The target is an ACT domain-containing protein from a Betaproteobacteria bacterium.

Target sequence: MIRKVSYFSMKVPNRPGVGMQMLKTIAMSKHNLLAFTGFPQGGKAQVDFVPANPAEFAKGAKKHGVNLGKRKTAFLVQGEDRVGALLRVLDKLAKAKINMVAMDAVTAGNRRFGAIFWVKPKDIARTSRLLGAR

Starting minibinder sequence: GKKPFKITKKELANHLKQKIEAFKFAGLEAAAESLQKELDELQNNPKARKKIIKQYEKHYQKIYEAQQE

Predicted structure:
Amino acid sequence: MIRKVSYFSMKVPNRPGVGMQMLKTIAMSKHNLLAFTGFPQGGKAQVDFVPANPAEFAKGAKKHGVNLGKRKTAFLVQGEDRVGALLRVLDKLAKAKINMVAMDAVTAGNRRFGAIFWVKPKDIARTSRLLGAR
Amino acid sequence: GKKPFKITKKELANHLKQKIEAFKFAGLEAAAESLQKELDELQNNPKARKKIIKQYEKHYQKIYEAQQE
Repeated sequence: MIRKVSYFSMKVPNRPGVGMQMLKTIAMSKHNLLAFTGFPQGGKAQVDFVPANPAEFAKGAKKHGVNLGKRKTAFLVQGEDRVGALLRVLDKLAKAKINMVAMDAVTAGNRRFGAIFWVKPKDIARTSRLLGAR
Repeated sequence: GKKPFKITKKELANHLKQKIEAFKFAGLEAAAESLQKELDELQNNPKARKKIIKQYEKHYQKIYEAQQE
């Protein structure tokens, strides 16, 4: 299953628990998140939130005074055979001459594996059509 | 341009700890366990440490660049 997802990024202090506290502040429940990831950067950390419902997530953030960055787009691959599913996506993209510029492995739901991947903004619509992503 | 990411052992360990906490909160226990194994390897295997750090630096550099739209 391939989904077109929205995500939001923000920078937080690079301390244990800070990203989790921010998530708790703006998320109504842990079930509102498809993925949560990030990376350390220059003494801070960037955290990325991939909500199941971007509009509700953004409303929750605004209600609690949290300034989310711009809504951005990525693609989420879900399935029990994550490696096989990702290889099929890579093959389709290569045949369509669409460059996958980055990817990261995530778990999508309980004990399921998934991946998140990015294409250039100009390729988003074409990728969505090619993969039947919603 | 963009500079390569440089990540210290401590910065990467802190990041992995935060990610483990987030995955556990989200109910993603298998992913949290996998990250814990990577954290243990980073902290307990000096022979592999530099390679692990460089792999994460390259990985996150690509993600950062992809997110710059």

All structures and binding effects described here are predicted by computation, and none has been measured experimentally.

Round 1 applies L28E+I63G+E69D to the starting binder, the initial template, and predicted affinity decreases. In the template, L28 touches target T107, I63 lies against target F39, D104 and W118, and E69 meets target P121. The variant cannot be placed reliably. Losing the I63 side chain to glycine, which also favors helices poorly, is one plausible cause.

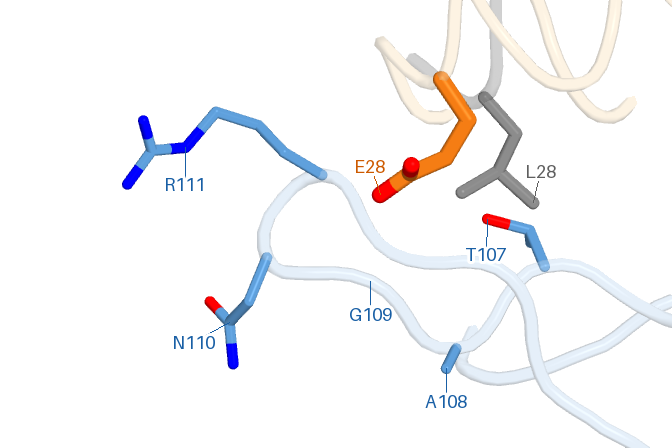
Binder L28E is shown near target T107 through R111, with the old side chain gray, the new one orange and target residues blue. Throughout, dashed lines are the polar contacts of just the one model drawn; only those that persist from model to model count as bonds in the text.

In round 2, H15F+A26W+K62Q improves predicted binding. On helix 1, F15 gives up histidine's hydrogen bond to the target G38 backbone but still covers G38, F39 and P40 and adds A45. W26 reaches target L33, F36 and T107, whereas alanine only grazed K30. Binder position 62 stays peripheral, so the added aromatic packing probably matters most. All three substitutions enter the template.

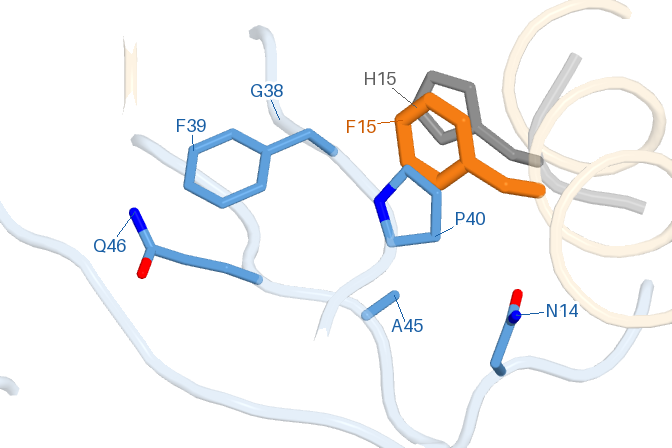
Binder H15F is shown with target N14, G38, F39, P40 and A45.

Round 3 tests K19F+E69Q, and computed binding goes up. K19 has no stable partner in this template, while F19 rests on the target strand at F36, T37 and G38. The binder's terminal Q69 keeps target P121 and adds a hydrogen bond to the V119 backbone. Either substitution could be responsible, and both are carried forward.

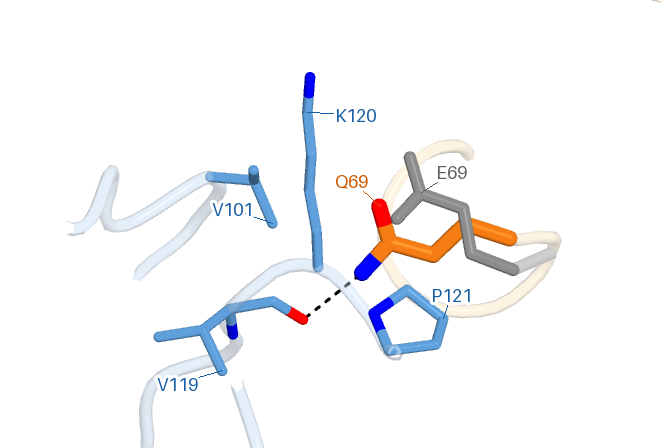
Binder E69Q appears beside target V101, V119, K120 and P121.

E21I+A30K+Q68G, in round 4, is predicted to be harmful. I21 still touches target P16 and M20 but cannot make glutamate's hydrogen bond to the G17 backbone, which may explain the decline. Binder positions 30 and 68 lose only marginal contacts, with target R111 and K72 respectively. The template is unchanged.

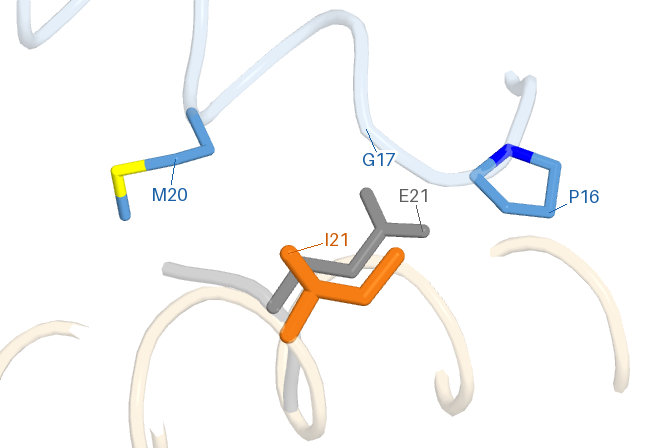
Binder E21I is drawn with target P16, G17 and M20.

Round 5 makes the single substitution N14F, and predicted affinity decreases sharply. The binder's asparagine hydrogen-bonds to the backbone of the target's own N14. Phenylalanine stays against target N14 and P16 but loses that bond, and binder Q18 stops packing against target N14. In this setting the ring apparently gains nothing to offset these losses, and it is not kept.

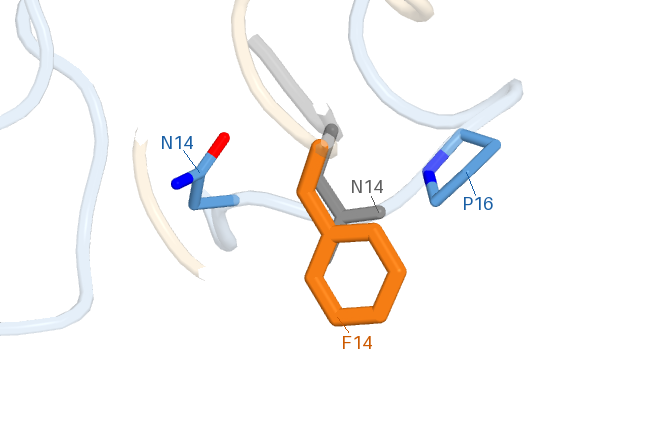
Binder N14F is shown beside target N14 and P16.

With F15Y+Q67V in round 6, predicted binding is greatly reduced, and the template stands. Binder Q67, on helix 3, hydrogen-bonds to target Q46 and D48 and lies against Y7, F39 and W118. Valine cannot form those side-chain bonds, and a tyrosine hydroxyl may fit poorly where F15 sits. The variant has no dependable modelled placement, so neither explanation can be checked.

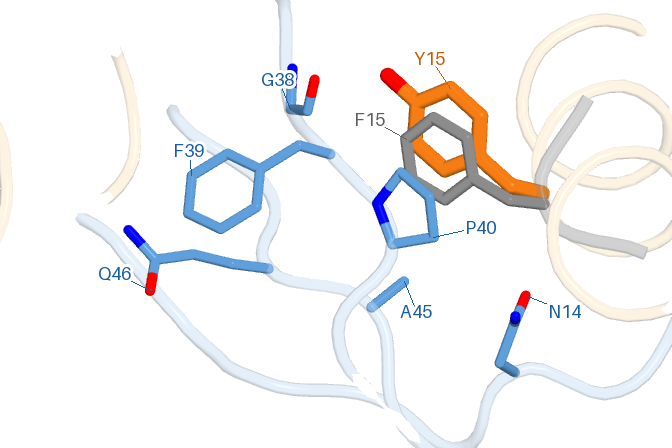
Binder F15Y appears among target G38, F39, P40, A45 and Q46.

Computed binding goes down in round 7 with N14Q+A30K+H59N. The longer Q14 loses the hydrogen bond to the target N14 backbone and the contact with P16. N59 only brushes target D104, to which histidine was hydrogen-bonded, and K30 finds no lasting partner. The lost polar contacts are the likely cost, and the set is discarded.

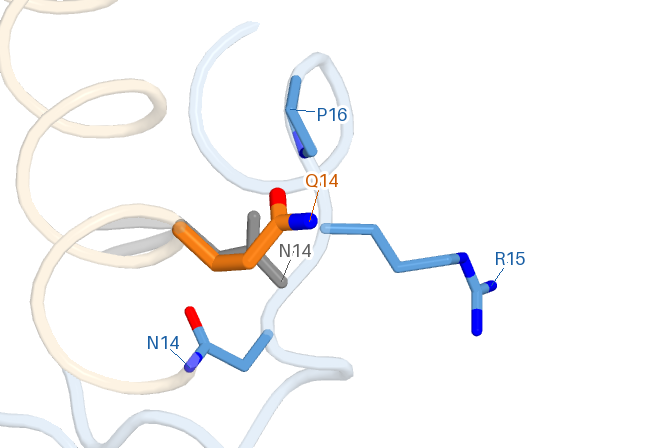
Binder N14Q is drawn with target N14, R15 and P16.

Round 8 introduces F15S+F19Y+A31Y, which is predicted to diminish binding strongly. Of the target patch that F15 covered, serine reaches only P40. Y19 gains a hydrogen bond to the target G38 backbone but leaves F36, and Y31 on helix 2 meets target F113 instead of T107. Reduced nonpolar coverage of the strand probably outweighs the new contacts, and the template is retained.

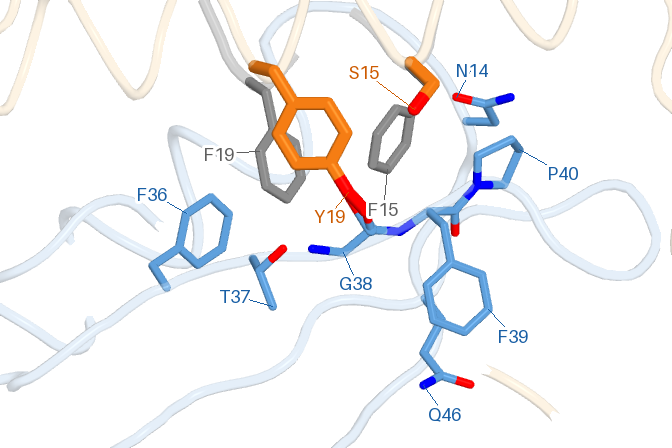
Binder F15S+F19Y is shown along target F36 through P40.

In round 9, I7V+F15H sends computed binding steeply down. V7 touches target P40 just as isoleucine did. H15 recovers its hydrogen bond to the target G38 backbone but loses A45 and a main-chain bond to target N14. Together with round 2, this suggests that the site prefers a nonpolar ring. Neither substitution is kept.

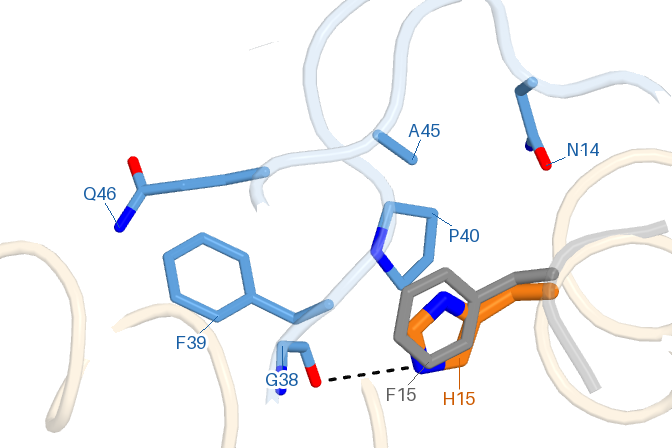
Binder F15H appears with target N14, G38, F39, P40 and A45.

Round 10 tests L28A alone, and predicted affinity increases. This loop residue after helix 1 touches target T107 with either side chain. Binder W26 also picks up T107, a contact that comes and goes between models. The smaller residue may let the tryptophan settle, although the contacts explain little here. A28 joins the template.

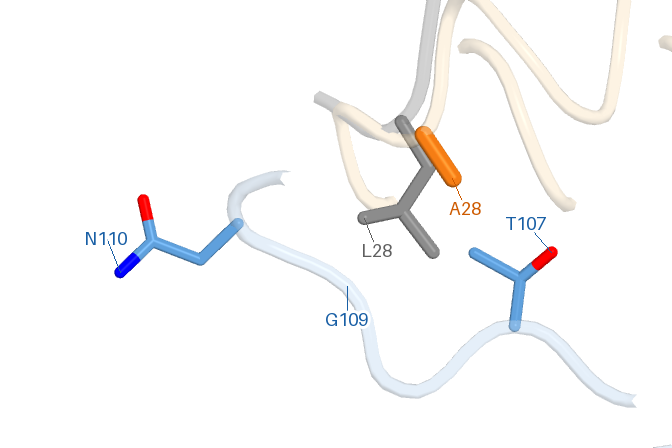
Binder L28A is drawn near target T107, G109 and N110.

N14F+F23Y+F25L, in round 11, is predicted to boost binding and becomes part of the template. F14 again forfeits asparagine's hydrogen bond, but now spans target N14, R15, P16 and M20. Y23 keeps its contact with target F36 and adds a hydrogen bond to that residue's backbone. L25 touches target K24 and M28, where phenylalanine touched M20, L23 and K24. Nearby, binder Q18 now bonds to target K24, and binder F19 reaches target L23. Because N14F alone was predicted to be very harmful, its effect may depend on its neighbors, perhaps on room freed around target M20.

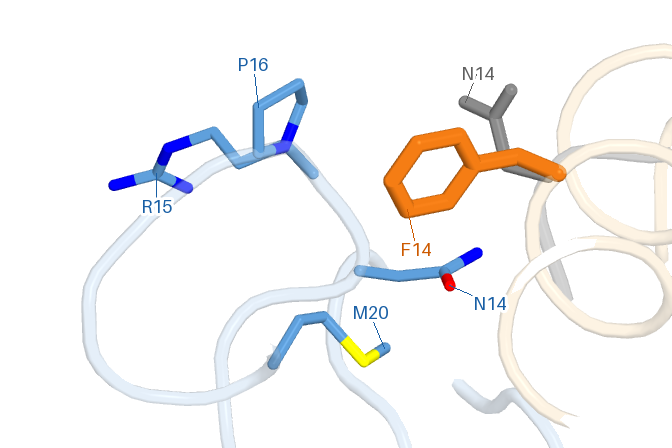
Binder N14F is shown with target N14, R15, P16 and M20.

Round 12 brings E11L+F15R+Q67R, and predicted binding is severely reduced. No trustworthy arrangement of the complex emerges. In the template, E11 bonds to target N14 through its main chain, F15 covers a largely nonpolar patch, and Q67 bonds to target Q46 and D48. Long, charged arginines may fit neither of the latter sites, despite the acidic D48. The template stays as it is.

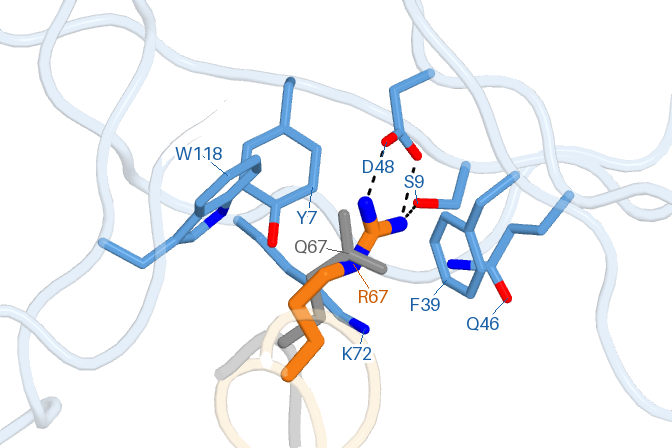
Binder Q67R appears among target Y7, Q46, D48, K72 and W118.

Predicted affinity decreases with F14V+A22S in round 13. V14 retains target N14, R15 and P16 but falls short of M20, while the more polar S22 keeps target F36 and loses L23. Binder Q18 also loses its bond to target K24. These changes suggest a looser fit against the target helix, and they are not adopted.

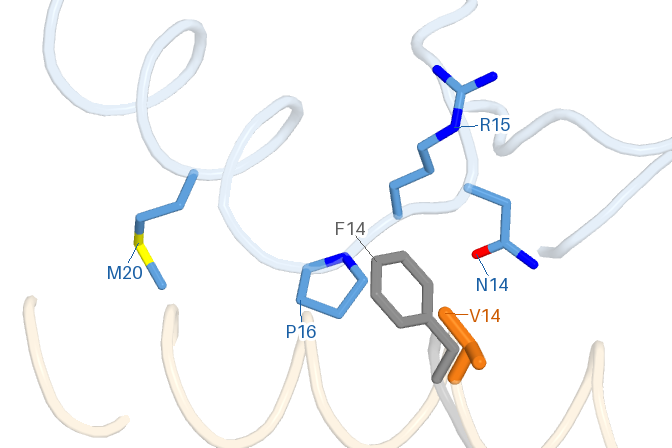
Binder F14V is drawn beside target N14, R15, P16 and M20.

In round 14, F14K+Y64H is predicted to be very harmful. K14 retains only target P16. H64 keeps target F39 and trades packing against Q41 for a hydrogen bond. The binder shifts, and target K24 loses both its hydrogen bond with binder Q18 and its salt bridge with binder E21. Either substitution could drive this rearrangement, and both are dropped.

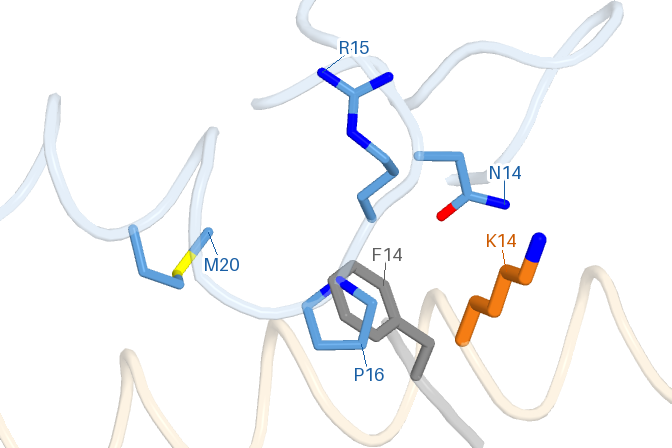
Binder F14K is shown near target N14, R15, P16 and M20.

Round 15 combines F5I+F14E+W26A, and computed binding goes down markedly. W26 had covered target A27, L33 through F36, and T107, whereas alanine scarcely reaches F36. E14 holds only target P16, and I5 keeps target F39 but loses Q41. Removing these rings probably strips away too much packing, though their shares cannot be separated. The template is kept.

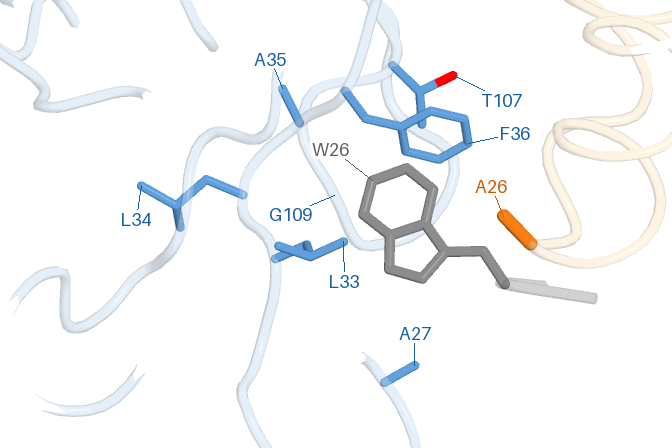
Binder W26A appears with target A27, L33 through F36, and T107.

For A22L+A66Q in round 16, predicted affinity decreases substantially. Both residues actually gain contacts: L22 adds target K24 to L23 and F36, and Q66 keeps target V101 and W118 while bonding to the V119 backbone. However, binder F14 loses target M20, Q18 its bond to target K24, and F19 its contact with target L23. The extra bulk may prop the surfaces apart, and both alanines stay in the template.

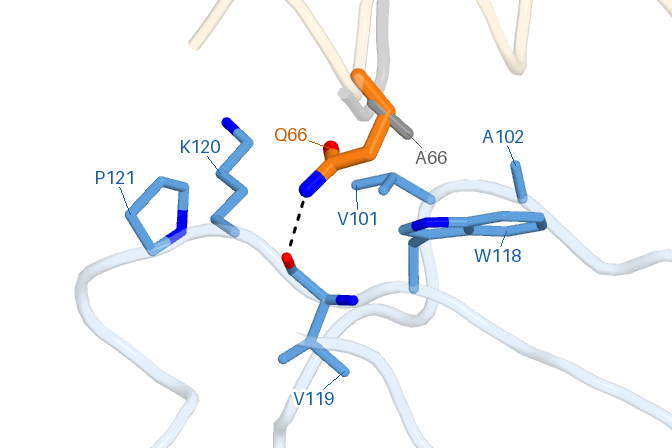
Binder A66Q is drawn with target V101, W118 and V119.

Round 17 tests Q18D+Y23I, which greatly reduces predicted binding. D18 leaves target M20 and K24 and bonds instead to the backbone of G17, V18 and G19. I23 gives up the packing and hydrogen bond at target F36 in exchange for touching T107 and F113. The new bonds apparently fail to compensate, and neither substitution is carried forward.

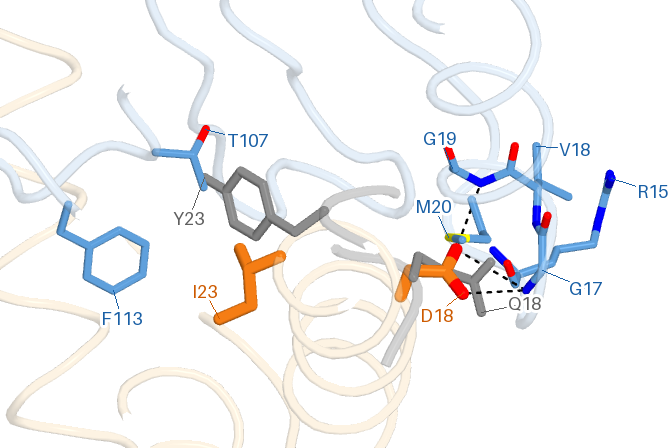
Binder Q18D+Y23I is shown with target G17 through M20, T107 and F113.

F15N+A30S+Y64I, in round 18, is predicted to diminish binding considerably. N15 hydrogen-bonds to target N14 and keeps F39 and P40, but no longer covers G38 or A45. I64 meets target F39 and Q41 as tyrosine did, though binder F5 loses F39, and position 30 remains unengaged. Lost aromatic surface is again a likely cause. The template is unchanged.

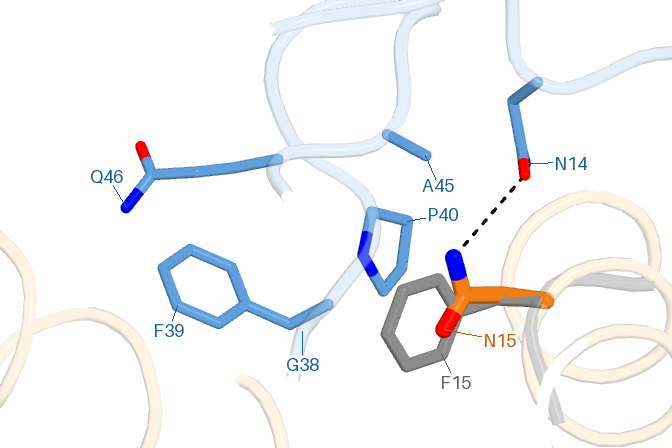
Binder F15N appears beside target N14, G38, F39, P40 and A45.

In round 19, computed binding goes far down with F19I+Q69I. F19 had bridged target L23, F36, T37, G38 and V47, of which isoleucine keeps only F36. I69 adds target V101 and K120 to P121 but loses glutamine's hydrogen bond, made in this template to the T73 backbone. The shrunken footprint at position 19 seems the likelier cause, and the pair is not kept.

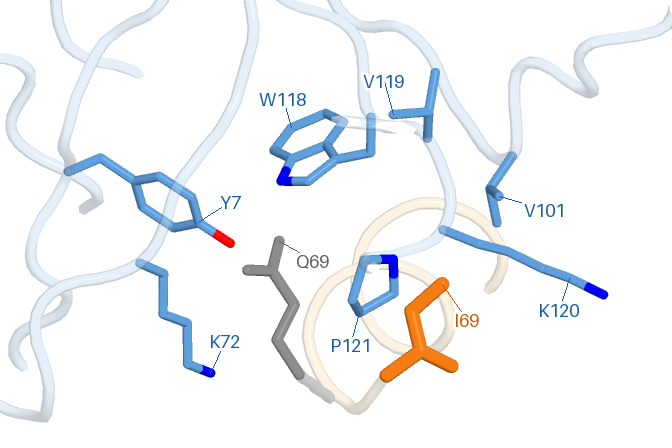
Binder Q69I is drawn near target V101, K120 and P121.

The best design overall is the template from round 11, which carries N14F+H15F+K19F+F23Y+F25L+A26W+L28A+E69Q. Its predicted binding is greatly improved over the start, and its interface is modelled with confidence.

Final sequence: GKKPFKITKKELAFFLKQFIEAYKLWGAEAAAESLQKELDELQNNPKARKKIIKQYEKHYQQIYEAQQQ

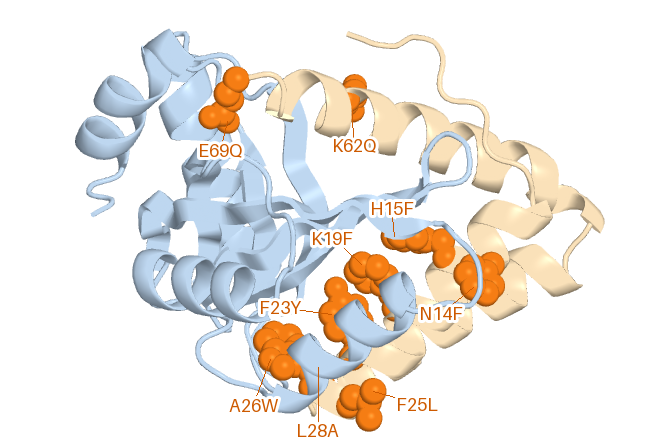
The whole final complex is shown with the target pale blue, the binder pale orange and side chains that differ from the start as orange spheres.

Against this target, the predictions favor an aromatic face on binder helix 1, with F15, F19, Y23 and W26 covering target L33 through P40. Small residues suit binder positions 22, 28 and 66, although only 28 was tested alone. Binder F14, Q18 and E21 engage the target helix at M20 and K24, but F14 is favored only in the design that also has Y23, L25 and A28. On helix 3, the favored design keeps I63 and Y64 against target F39, with H59 hydrogen-bonded to target D104 and Q67 to target Q46 and D48.

The predictions disfavor variants with polar or charged residues at binder position 15, a charge at 14, smaller side chains at 19, 26 or 63, or added bulk at 22 and 66 together. Most of this evidence comes from combined substitutions, but it repeatedly suggests that a new hydrogen bond does not make up for lost nonpolar packing on this surface.